Researcher: The target is 5-formyltetrahydrofolate cyclo-ligase from Algiphilus sp.

Target sequence: MSSDREALRRAGRRARLQIAPSARRRAARRAAIHARFLARRVQARNIGAYIAYGSELDTQPLLTMLCEEPRTTLYLPRITRDRRMAFQQWFGGPLRAGAFGIPSPVTGPRCFAGALDLILLPLVAFDGAGSRLGAGAGYYDRYLAQAPRHRPFICGYAFAAQEVDVIERAPWDIPLQGIVTESGFRRLSR

Starting minibinder sequence: MTAEEFVRRLNRVAKERGFEAALRIVVARARREGPKEFLSSQRELGRETANPLLLSLVKHAFRRLA

Folding the sequences together gives this model.
């Protein structure tokens, strides 16, 4: 069976859009609890997350819970003018929404220069081997390829319905090590 | 000043002057009004309103005043 990456993206987006609003809200709350438990279990101090967009699993409950966690520092992605991704510490304060889909700098501290312990990242589709499809811009893959020697624990954050059977991996794709959904945390094999 | 007005002030200060400036405001008020009672009330408000900035400010204010 040939995997068509764009067909799989369409399937993943369709699966997200079909989830009823109340189920989406429940999933967001449950996934946030699972991610918090994961963060505590692995003693993550520096955590990368993101602001959900469109039909993505809502991150508001996750972000709120992590801002309250006593020993964590939360970071959000910032896309620089050269289209690279960096992480910037976020204390729960106001964010500037990017016009025309172009990210704008968040007012506040400079970009984080250290290593994340845990990164929760968005995706359109994933499989049991840790392959994933993003929106197609490659920001996370480029960021993770240049991460320091020891890498963060790389964890997807998604609805369970976004799992597909097989995704054919490109050579530069960085695989997930785990996934959090409304159903729980699962470690993913190579 | 109402709770809503105070939270709006914290948001504005955090945006314009940064987190530490907003934290100093919270710490100063907590000292005047009783740190444990004030910060606990603000934590409950942050949870009820799902306000990540307020929860973060309370977390750091407890540490500052511990």
């Amino acid at each position: 069976m040939s995997s068509d990456r764009e067909a799989l993206r369409r399937a993943g987006r369709r699966a997200r859009l079909q989830i009823a609003p109340s189920a989406r809200r429940r999933a967001a709350r449950r996934a946030a609890i699972h991610a918090r438990f994961l963060a505590r279990r692995v003693q993550a101090r520096n955590i990368g997350a993101y602001i959900a967009y469109g039909s993505e699993l809502d991150t508001q409950p996750l972000l709120t819970m992590l801002c309250e966690e006593p020993r964590t520092t939360l970071y959000l992605p910032r896309i620089t003018r050269d289209r690279r991704m960096a992480f910037q510490q976020w204390f729960g304060g106001p964010l500037r929404a990017g016009a025309f889909g172009i990210p704008s700098p968040v007012t506040g501290p400079r970009c984080f220069a250290g290593a994340l312990d845990l990164i929760l990242l968005p995706l359109v589709a994933f499989d049991g081997a840790g392959s994933r499809l993003g929106a197609g811009a490659g920001y996370y893959d480029r960021y993770l390829a240049q991460a320091p020697r020891h890498r963060p624990f790389i964890c997807g954050y998604a609805f369970a319905a976004q799992e597909v059977d097989v995704i054919e991996r490109a050579p530069w794709d960085i695989p997930l090590q785990g996934i959090v959904t409304e159903s729980g945390f699962r470690r993913l094999s190579r | 000043m109402t709770a809503e007005e105070f939270v709006r002030r914290l948001n504005r200060v955090a945006k314009e002057r940064g987190f530490e400036a907003a934290l100093r405001i919270v710490v100063a008020r907590a000292r005047r009004e009783g740190p444990k009672e004030f910060l606990s009330s603000q934590r409950e408000l942050g949870r009820e309103t799902a306000n990540p900035l307020l929860l973060s400010l309370v977390k750091h204010a407890f540490r500052r005043l511990a």

Modeller: However plausible they seem, all the structures and binding effects here are computed, not measured.

Researcher: Does Arg43Glu in the binder improve the predicted fit with the target?

Modeller: No, predicted binding worsens. Arg43, in the binder's third helix, only grazes the target's Glu68, and the variant has no reliable pose. So slight a contact explains little, though losing a positive charge near that acidic residue may matter.

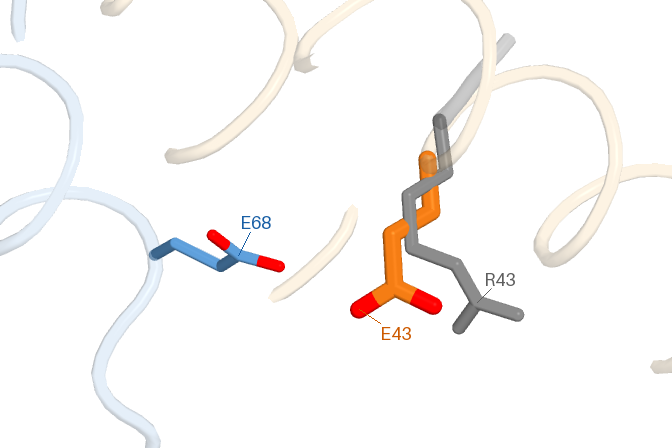
Arg43Glu beside the target's Glu68, with the old side chain gray, the new one orange and target residues blue. These views use one predicted model apiece and draw its polar contacts as dashes; only those that persist from model to model count as bonds in the text.

Researcher: Tell me whether Arg43Ile improves the predicted affinity.

Modeller: No, predicted affinity drops, again without a dependable pose. Isoleucine is uncharged, so repulsion from the target's Glu68 cannot account for both results. I infer that arginine itself contributes something, and it stays.

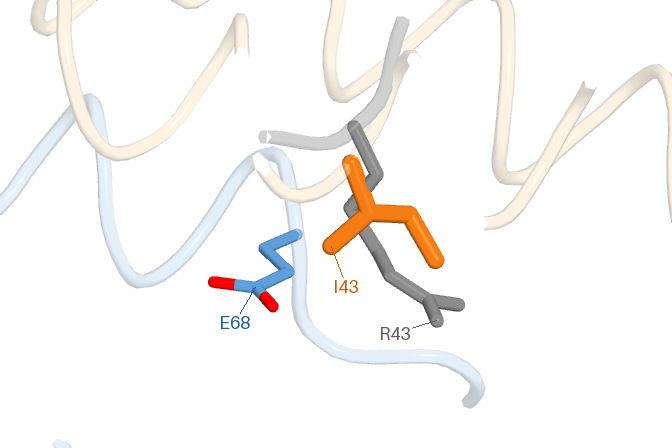
Arg43Ile near the target's Glu68.

Researcher: Would swapping the incumbent for a variant with Leu53Met, Leu55Arg and Lys59Glu improve our hit?

Modeller: No, a large predicted setback, with no clear placement on the target. All three sit in the binder's fourth helix. Leu53 lies against the target's Gly92 and Gly93, Leu55 against Glu68, and Lys59 hydrogen-bonds to the backbone of Cys67, Glu69 and Thr72. Glutamate cannot donate those bonds, making it a suspect, but the replacements are not separated.

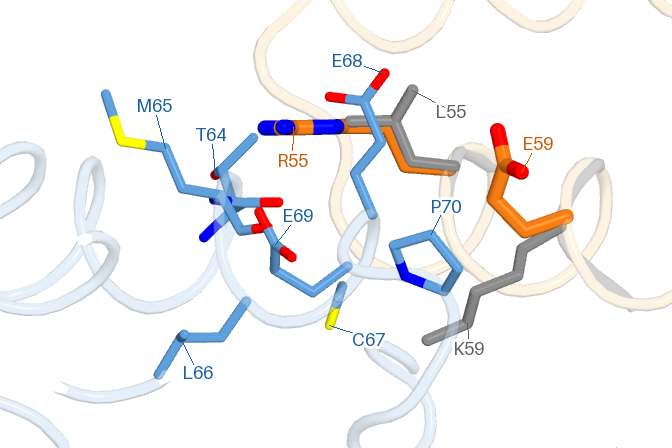
Lys59Glu and Leu55Arg overlaid on the incumbent's pose, beside target residues Thr64 to Pro70.

Researcher: Categorise Asn11Glu: is it expected to enhance affinity, reduce it or be neutral?

Modeller: Neutral, by prediction. Asn11, in the binder's first helix, just brushes the target's Pro94, and glutamate does the same. This peripheral spot seems to tolerate the charge without profiting from it, so the incumbent stands.

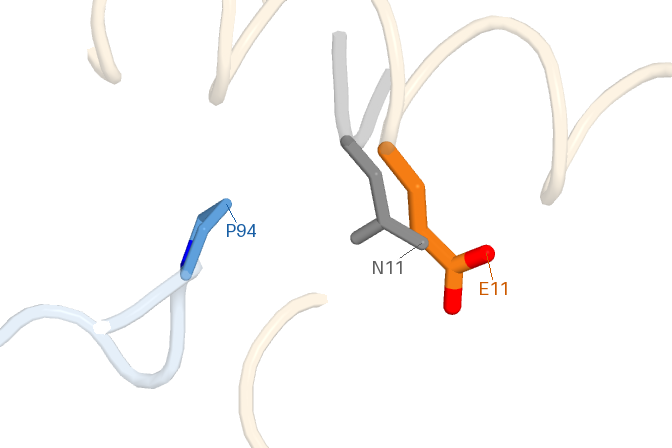
Asn11Glu near the target's Pro94.

Researcher: Following Arg47Ala and Lys59Leu, how does the binder compare with the incumbent?

Modeller: It is predicted to bind far worse, and no credible pose emerges. Arg47, in the binder's third helix, forms a salt bridge with the target's Glu68, which alanine cannot do. Leucine lacks the amino group through which Lys59 holds the target's backbone. Either loss could be responsible.

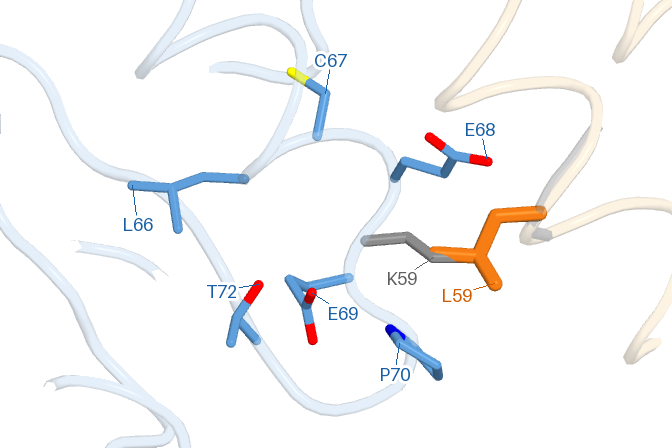
Lys59Leu overlaid on the incumbent's pose, among the target's Cys67, Glu68, Glu69, Pro70 and Thr72.

Researcher: Is the Leu53Glu variant expected to bind more tightly than the incumbent?

Modeller: No, modelled binding is much weaker, and the pose becomes uncertain. The binder's Leu53 rests on the target's Gly92 and Gly93 and shares a backbone hydrogen bond with Gly92. Glutamate has the same backbone atoms, so the side chain is the likely trouble: this glycine loop offers no positive partner to offset the cost of shielding a charge from water.

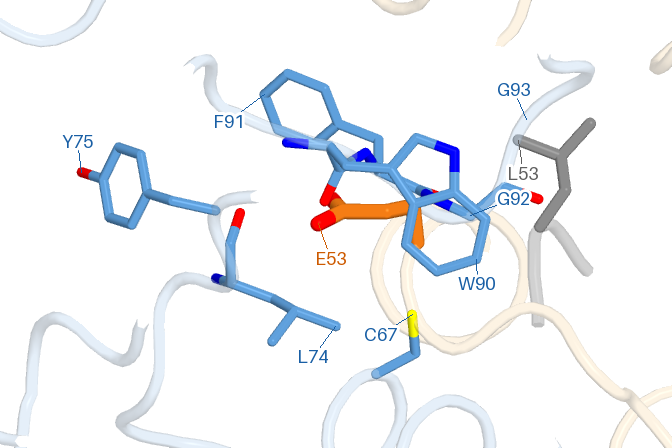
Leu53Glu overlaid on the incumbent's pose, near the target's Trp90, Phe91, Gly92 and Gly93.

Researcher: Do Phe19Trp, Arg47Lys and Leu55His together improve complementarity?

Modeller: No, predicted binding worsens sharply, leaving no trustworthy pose. Phe19, in the binder's second helix, sits against the target's Phe91, while Arg47 and Leu55 both meet Glu68. Tryptophan is bulkier, lysine keeps the charge with less reach, and histidine is more polar. Their separate costs are unknown.

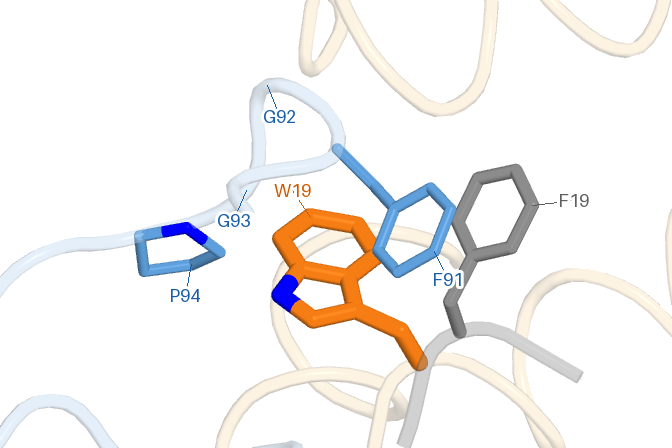
Phe19Trp overlaid on the incumbent's pose, beside target residues Phe91 to Pro94.

Researcher: Tell me whether Phe19Ile, Leu55Thr and His60Val raise the predicted affinity.

Modeller: No, predicted affinity drops steeply, with no settled pose. The binder loses Phe19's ring against the target's Phe91, His60's light touch on that same residue, and Leu55's reach toward Glu68. All the new side chains also branch close to the backbone, which may strain their helices.

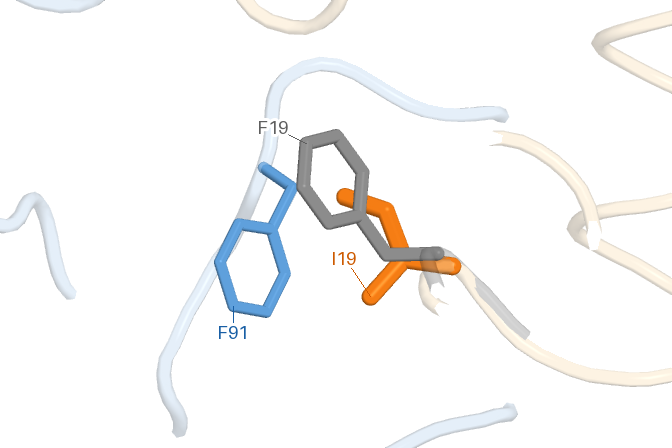
Phe19Ile overlaid on the incumbent's pose, next to the target's Phe91.

Researcher: Would a variant with Lys15Leu and Phe19Ile improve on the incumbent?

Modeller: No, a major predicted setback, without a convincing pose. Lys15, in the binder's first helix, leans on the target's Pro94, and Phe19 on Phe91. Both replacements are hydrophobic, so that quality alone seems insufficient along this loop. Shape may matter, though Phe19Ile is never tested alone.

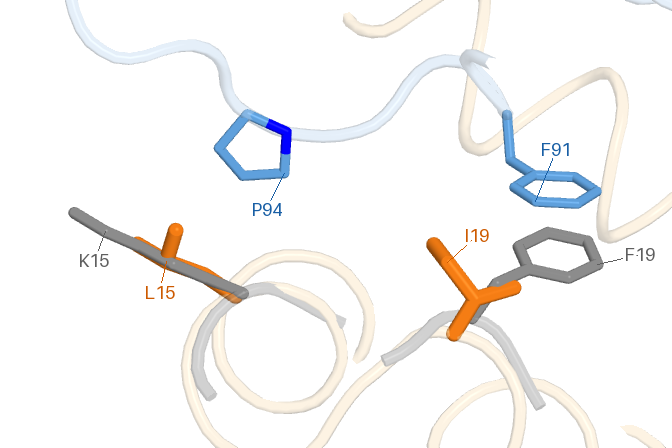
Lys15Leu and Phe19Ile overlaid on the incumbent's pose, with the target's Phe91 and Pro94.

Researcher: How would you categorise Leu53Glu combined with Lys59Met?

Modeller: Strongly affinity-reducing, by prediction, with no reliable pose. Methionine roughly matches the binder's Lys59 in shape but cannot donate its hydrogen bonds to the target's backbone. However, Leu53Glu is already very damaging alone, so this trial says little about position 59.

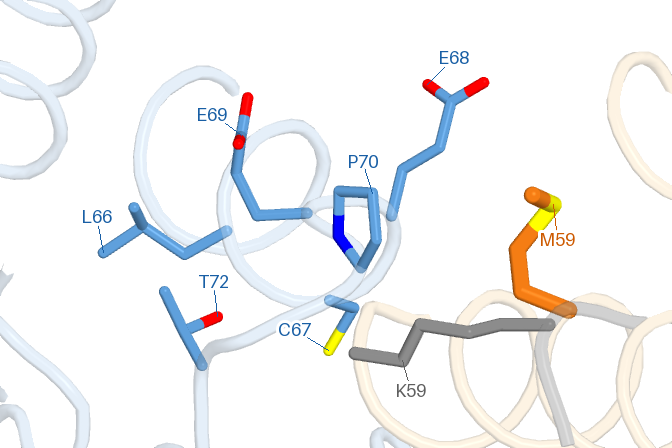
Lys59Met overlaid on the incumbent's pose, near target residues Leu66 to Pro70 and Thr72.

Researcher: With Phe19Trp and Pro52Glu, how does the binder compare with the incumbent?

Modeller: It is expected to bind far worse, and its placement is unresolved. Pro52, near the start of the binder's fourth helix, nestles against the target's Cys67, Trp90 and Gly92. That largely nonpolar patch probably suits a charge poorly, although the larger ring facing the target's Phe91 could also be responsible.

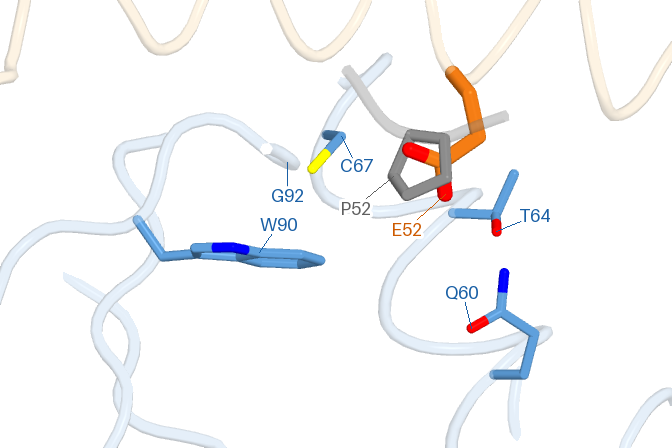
Pro52Glu overlaid on the incumbent's pose, among the target's Gln60, Thr64, Cys67, Trp90 and Gly92.

Researcher: Does a variant with Asn11Ser, Phe19Met and Pro52Leu bind more tightly in the predictions?

Modeller: No, predicted binding is weaker, with no dependable pose. Serine shortens a residue that hardly reaches the target's Pro94, and methionine removes the ring facing Phe91. Leucine keeps the binder's position 52 nonpolar but may be too long for the patch by the target's Trp90. None can be singled out.

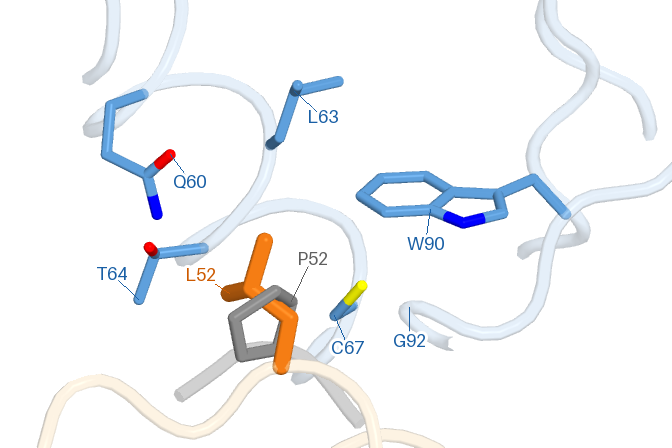
Pro52Leu among the target's Leu63, Thr64, Cys67, Trp90 and Gly92.

Researcher: Do Ala14Asn, Pro52Val and Ser56Thr improve complementarity?

Modeller: Yes, predicted binding improves greatly, and this becomes the incumbent. The binder's Val52 keeps proline's contacts with the target's Cys67, Trp90 and Gly92, and also reaches Leu63 and Thr64. Thr56, in the same helix, retains serine's hydrogen bond to the backbone of the target's Phe91 and now presses against that residue too, plausibly through its extra methyl group. Asn14, in the first helix, skims the target's Gly93, Pro94 and Thr107, where alanine had no lasting contact.

Elsewhere, the binder's Leu55 gains contact with Cys67, and Lys59 settles against Cys67 and Glu68, while Leu53 loses its backbone bond to Gly92 and its contact with Gly93. Snugger packing probably outweighs those losses, but the credit belongs to the set.

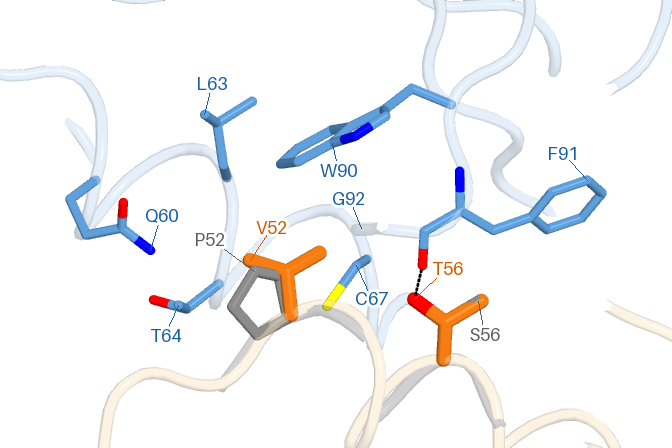
Pro52Val and Ser56Thr with the target's Leu63, Thr64, Cys67, Trp90, Phe91 and Gly92.

Researcher: Tell me whether Arg43Ala improves the predicted affinity of this incumbent.

Modeller: No, predicted affinity falls a long way, and no clear pose remains. The binder's Arg43 still only grazes the target's Glu68, so the contacts do not explain a loss this large. Glutamate, isoleucine and alanine all remove its positive charge, which suggests longer-range attraction or a role in holding the binder's shape.

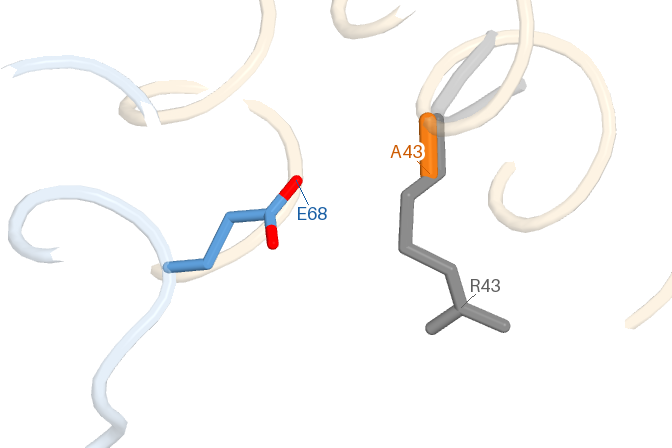
Arg43Ala near the target's Glu68.

Researcher: Would swapping the incumbent for a variant with Phe19Tyr and Glu44Arg improve our hit?

Modeller: Yes, a predicted improvement, and both are carried forward. The binder's Tyr19 keeps a six-membered ring against the target's Phe91, and His60 now rests on Phe91 as well. Position 44, in the third helix, has no stable target contact before or after. Its charge reversal might favor approach to the target's acidic Glu68 and Glu69, but the two effects cannot be separated.

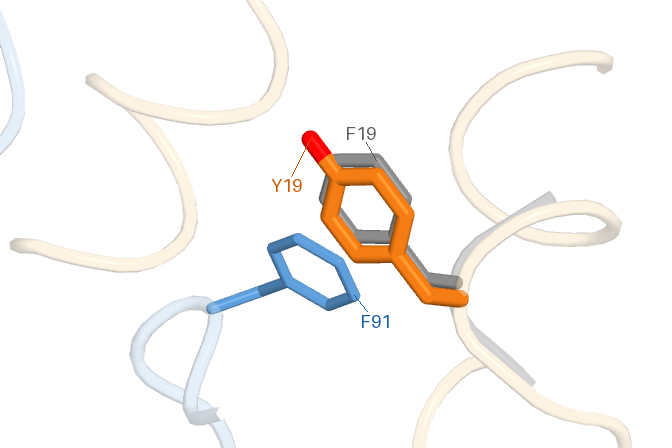
Phe19Tyr against the target's Phe91.

Researcher: Categorise Asn14Thr by its expected effect on affinity.

Modeller: Affinity-enhancing, by prediction, so it joins the incumbent. The binder's Asn14 only skims the target's Gly93 and Pro94, whereas threonine sits properly against Pro94, and Lys15 gives up its contact there. Threonine's methyl group probably suits the nonpolar proline ring better than an amide does.

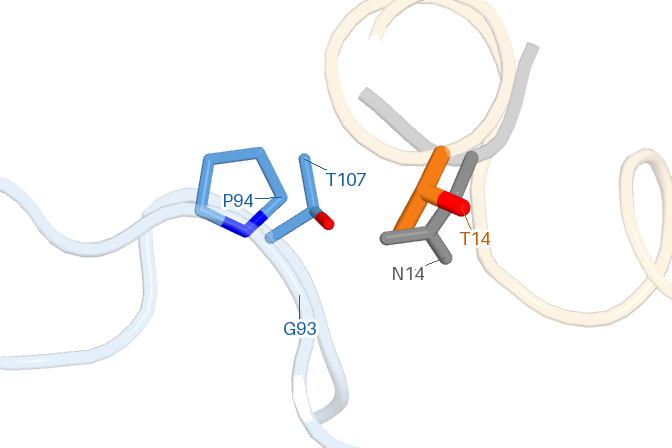
Asn14Thr near the target's Gly93, Pro94 and Thr107.

Researcher: Following Asn11Trp, Leu55Gln and Arg63Met, how does the binder compare with the incumbent?

Modeller: It is predicted to bind far worse, with no credible pose. The binder's Leu55 now lies across the target's Thr64, Cys67 and Glu68, where glutamine would put a polar group. Arg63, late in the fourth helix, hydrogen-bonds to the backbone of the target's Pro70, which methionine cannot reproduce. Tryptophan adds bulk near Pro94. Any of these could contribute.

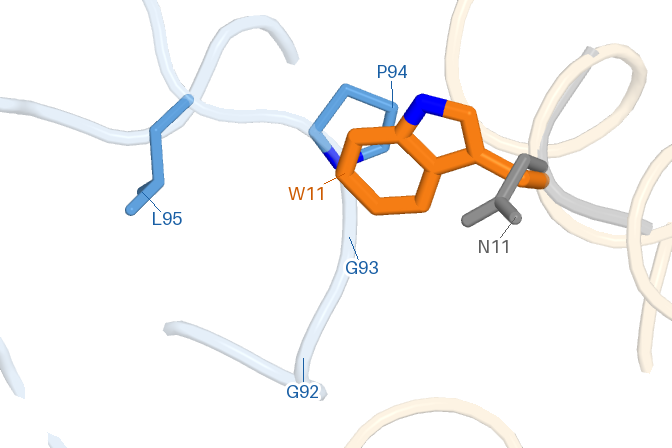
Asn11Trp overlaid on the incumbent's pose, beside target residues Gly92 to Leu95.

Researcher: Is a variant with Val52Leu and Leu53Pro expected to bind more tightly than the incumbent?

Modeller: No, modelled binding is much weaker, and the pose is uncertain. Leucine may overfill the target's hollow around Leu63, Cys67 and Trp90, where the binder's Val52 fits. Leu53, again touching both Gly92 and Gly93, gives way to a shorter proline that may also distort the helix. The trial cannot distinguish these explanations.

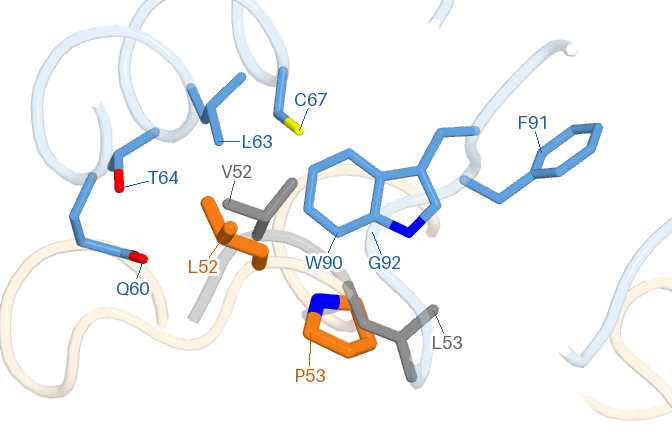
Val52Leu and Leu53Pro with the target's Leu63, Thr64, Cys67, Trp90, Phe91 and Gly92.

Researcher: Which design is best overall?

Modeller: The incumbent, which differs from the start by Ala14Thr, Phe19Tyr, Glu44Arg, Pro52Val and Ser56Thr. It is predicted to bind far better, with a confidently modelled interface.

Final sequence: MTAEEFVRRLNRVTKERGYEAALRIVVARARREGPKEFLSSQRRLGRETANVLLLTLVKHAFRRLA

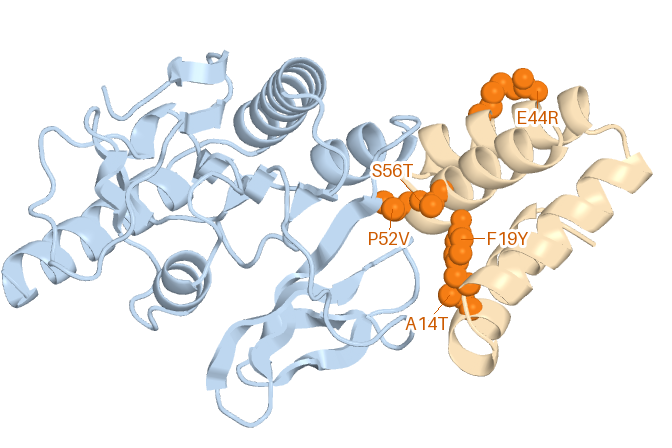
The final complex, with the target pale blue, the binder pale orange and the side chains changed from the start as orange spheres.

Researcher: What does this target want from a binder?

Modeller: The predictions favor a helix packed between the target's Leu63 to Glu68 stretch and its Trp90 to Gly93 loop. On the binder, that means compact valine at 52, leucines at 53 and 55, and threonine at 56 to both hydrogen-bond and pack. Tyr19 and His60 add rings against the target's Phe91, while Thr14 meets Pro94 and Lys15 meets Val106.

They also favor positive side chains around the end of the target's helix: the binder's Arg47 pairs with Glu68, Lys59 and Arg63 hydrogen-bond to exposed backbone, and Arg43 matters despite its faint contact.

The clearest things to avoid are replacing Arg43 and putting glutamate at 53. Losing Lys59, changing Leu55, placing leucine or glutamate at 52, and using tryptophan or a nonaromatic residue at 19 also look unfavorable, though that evidence comes only from combined replacements.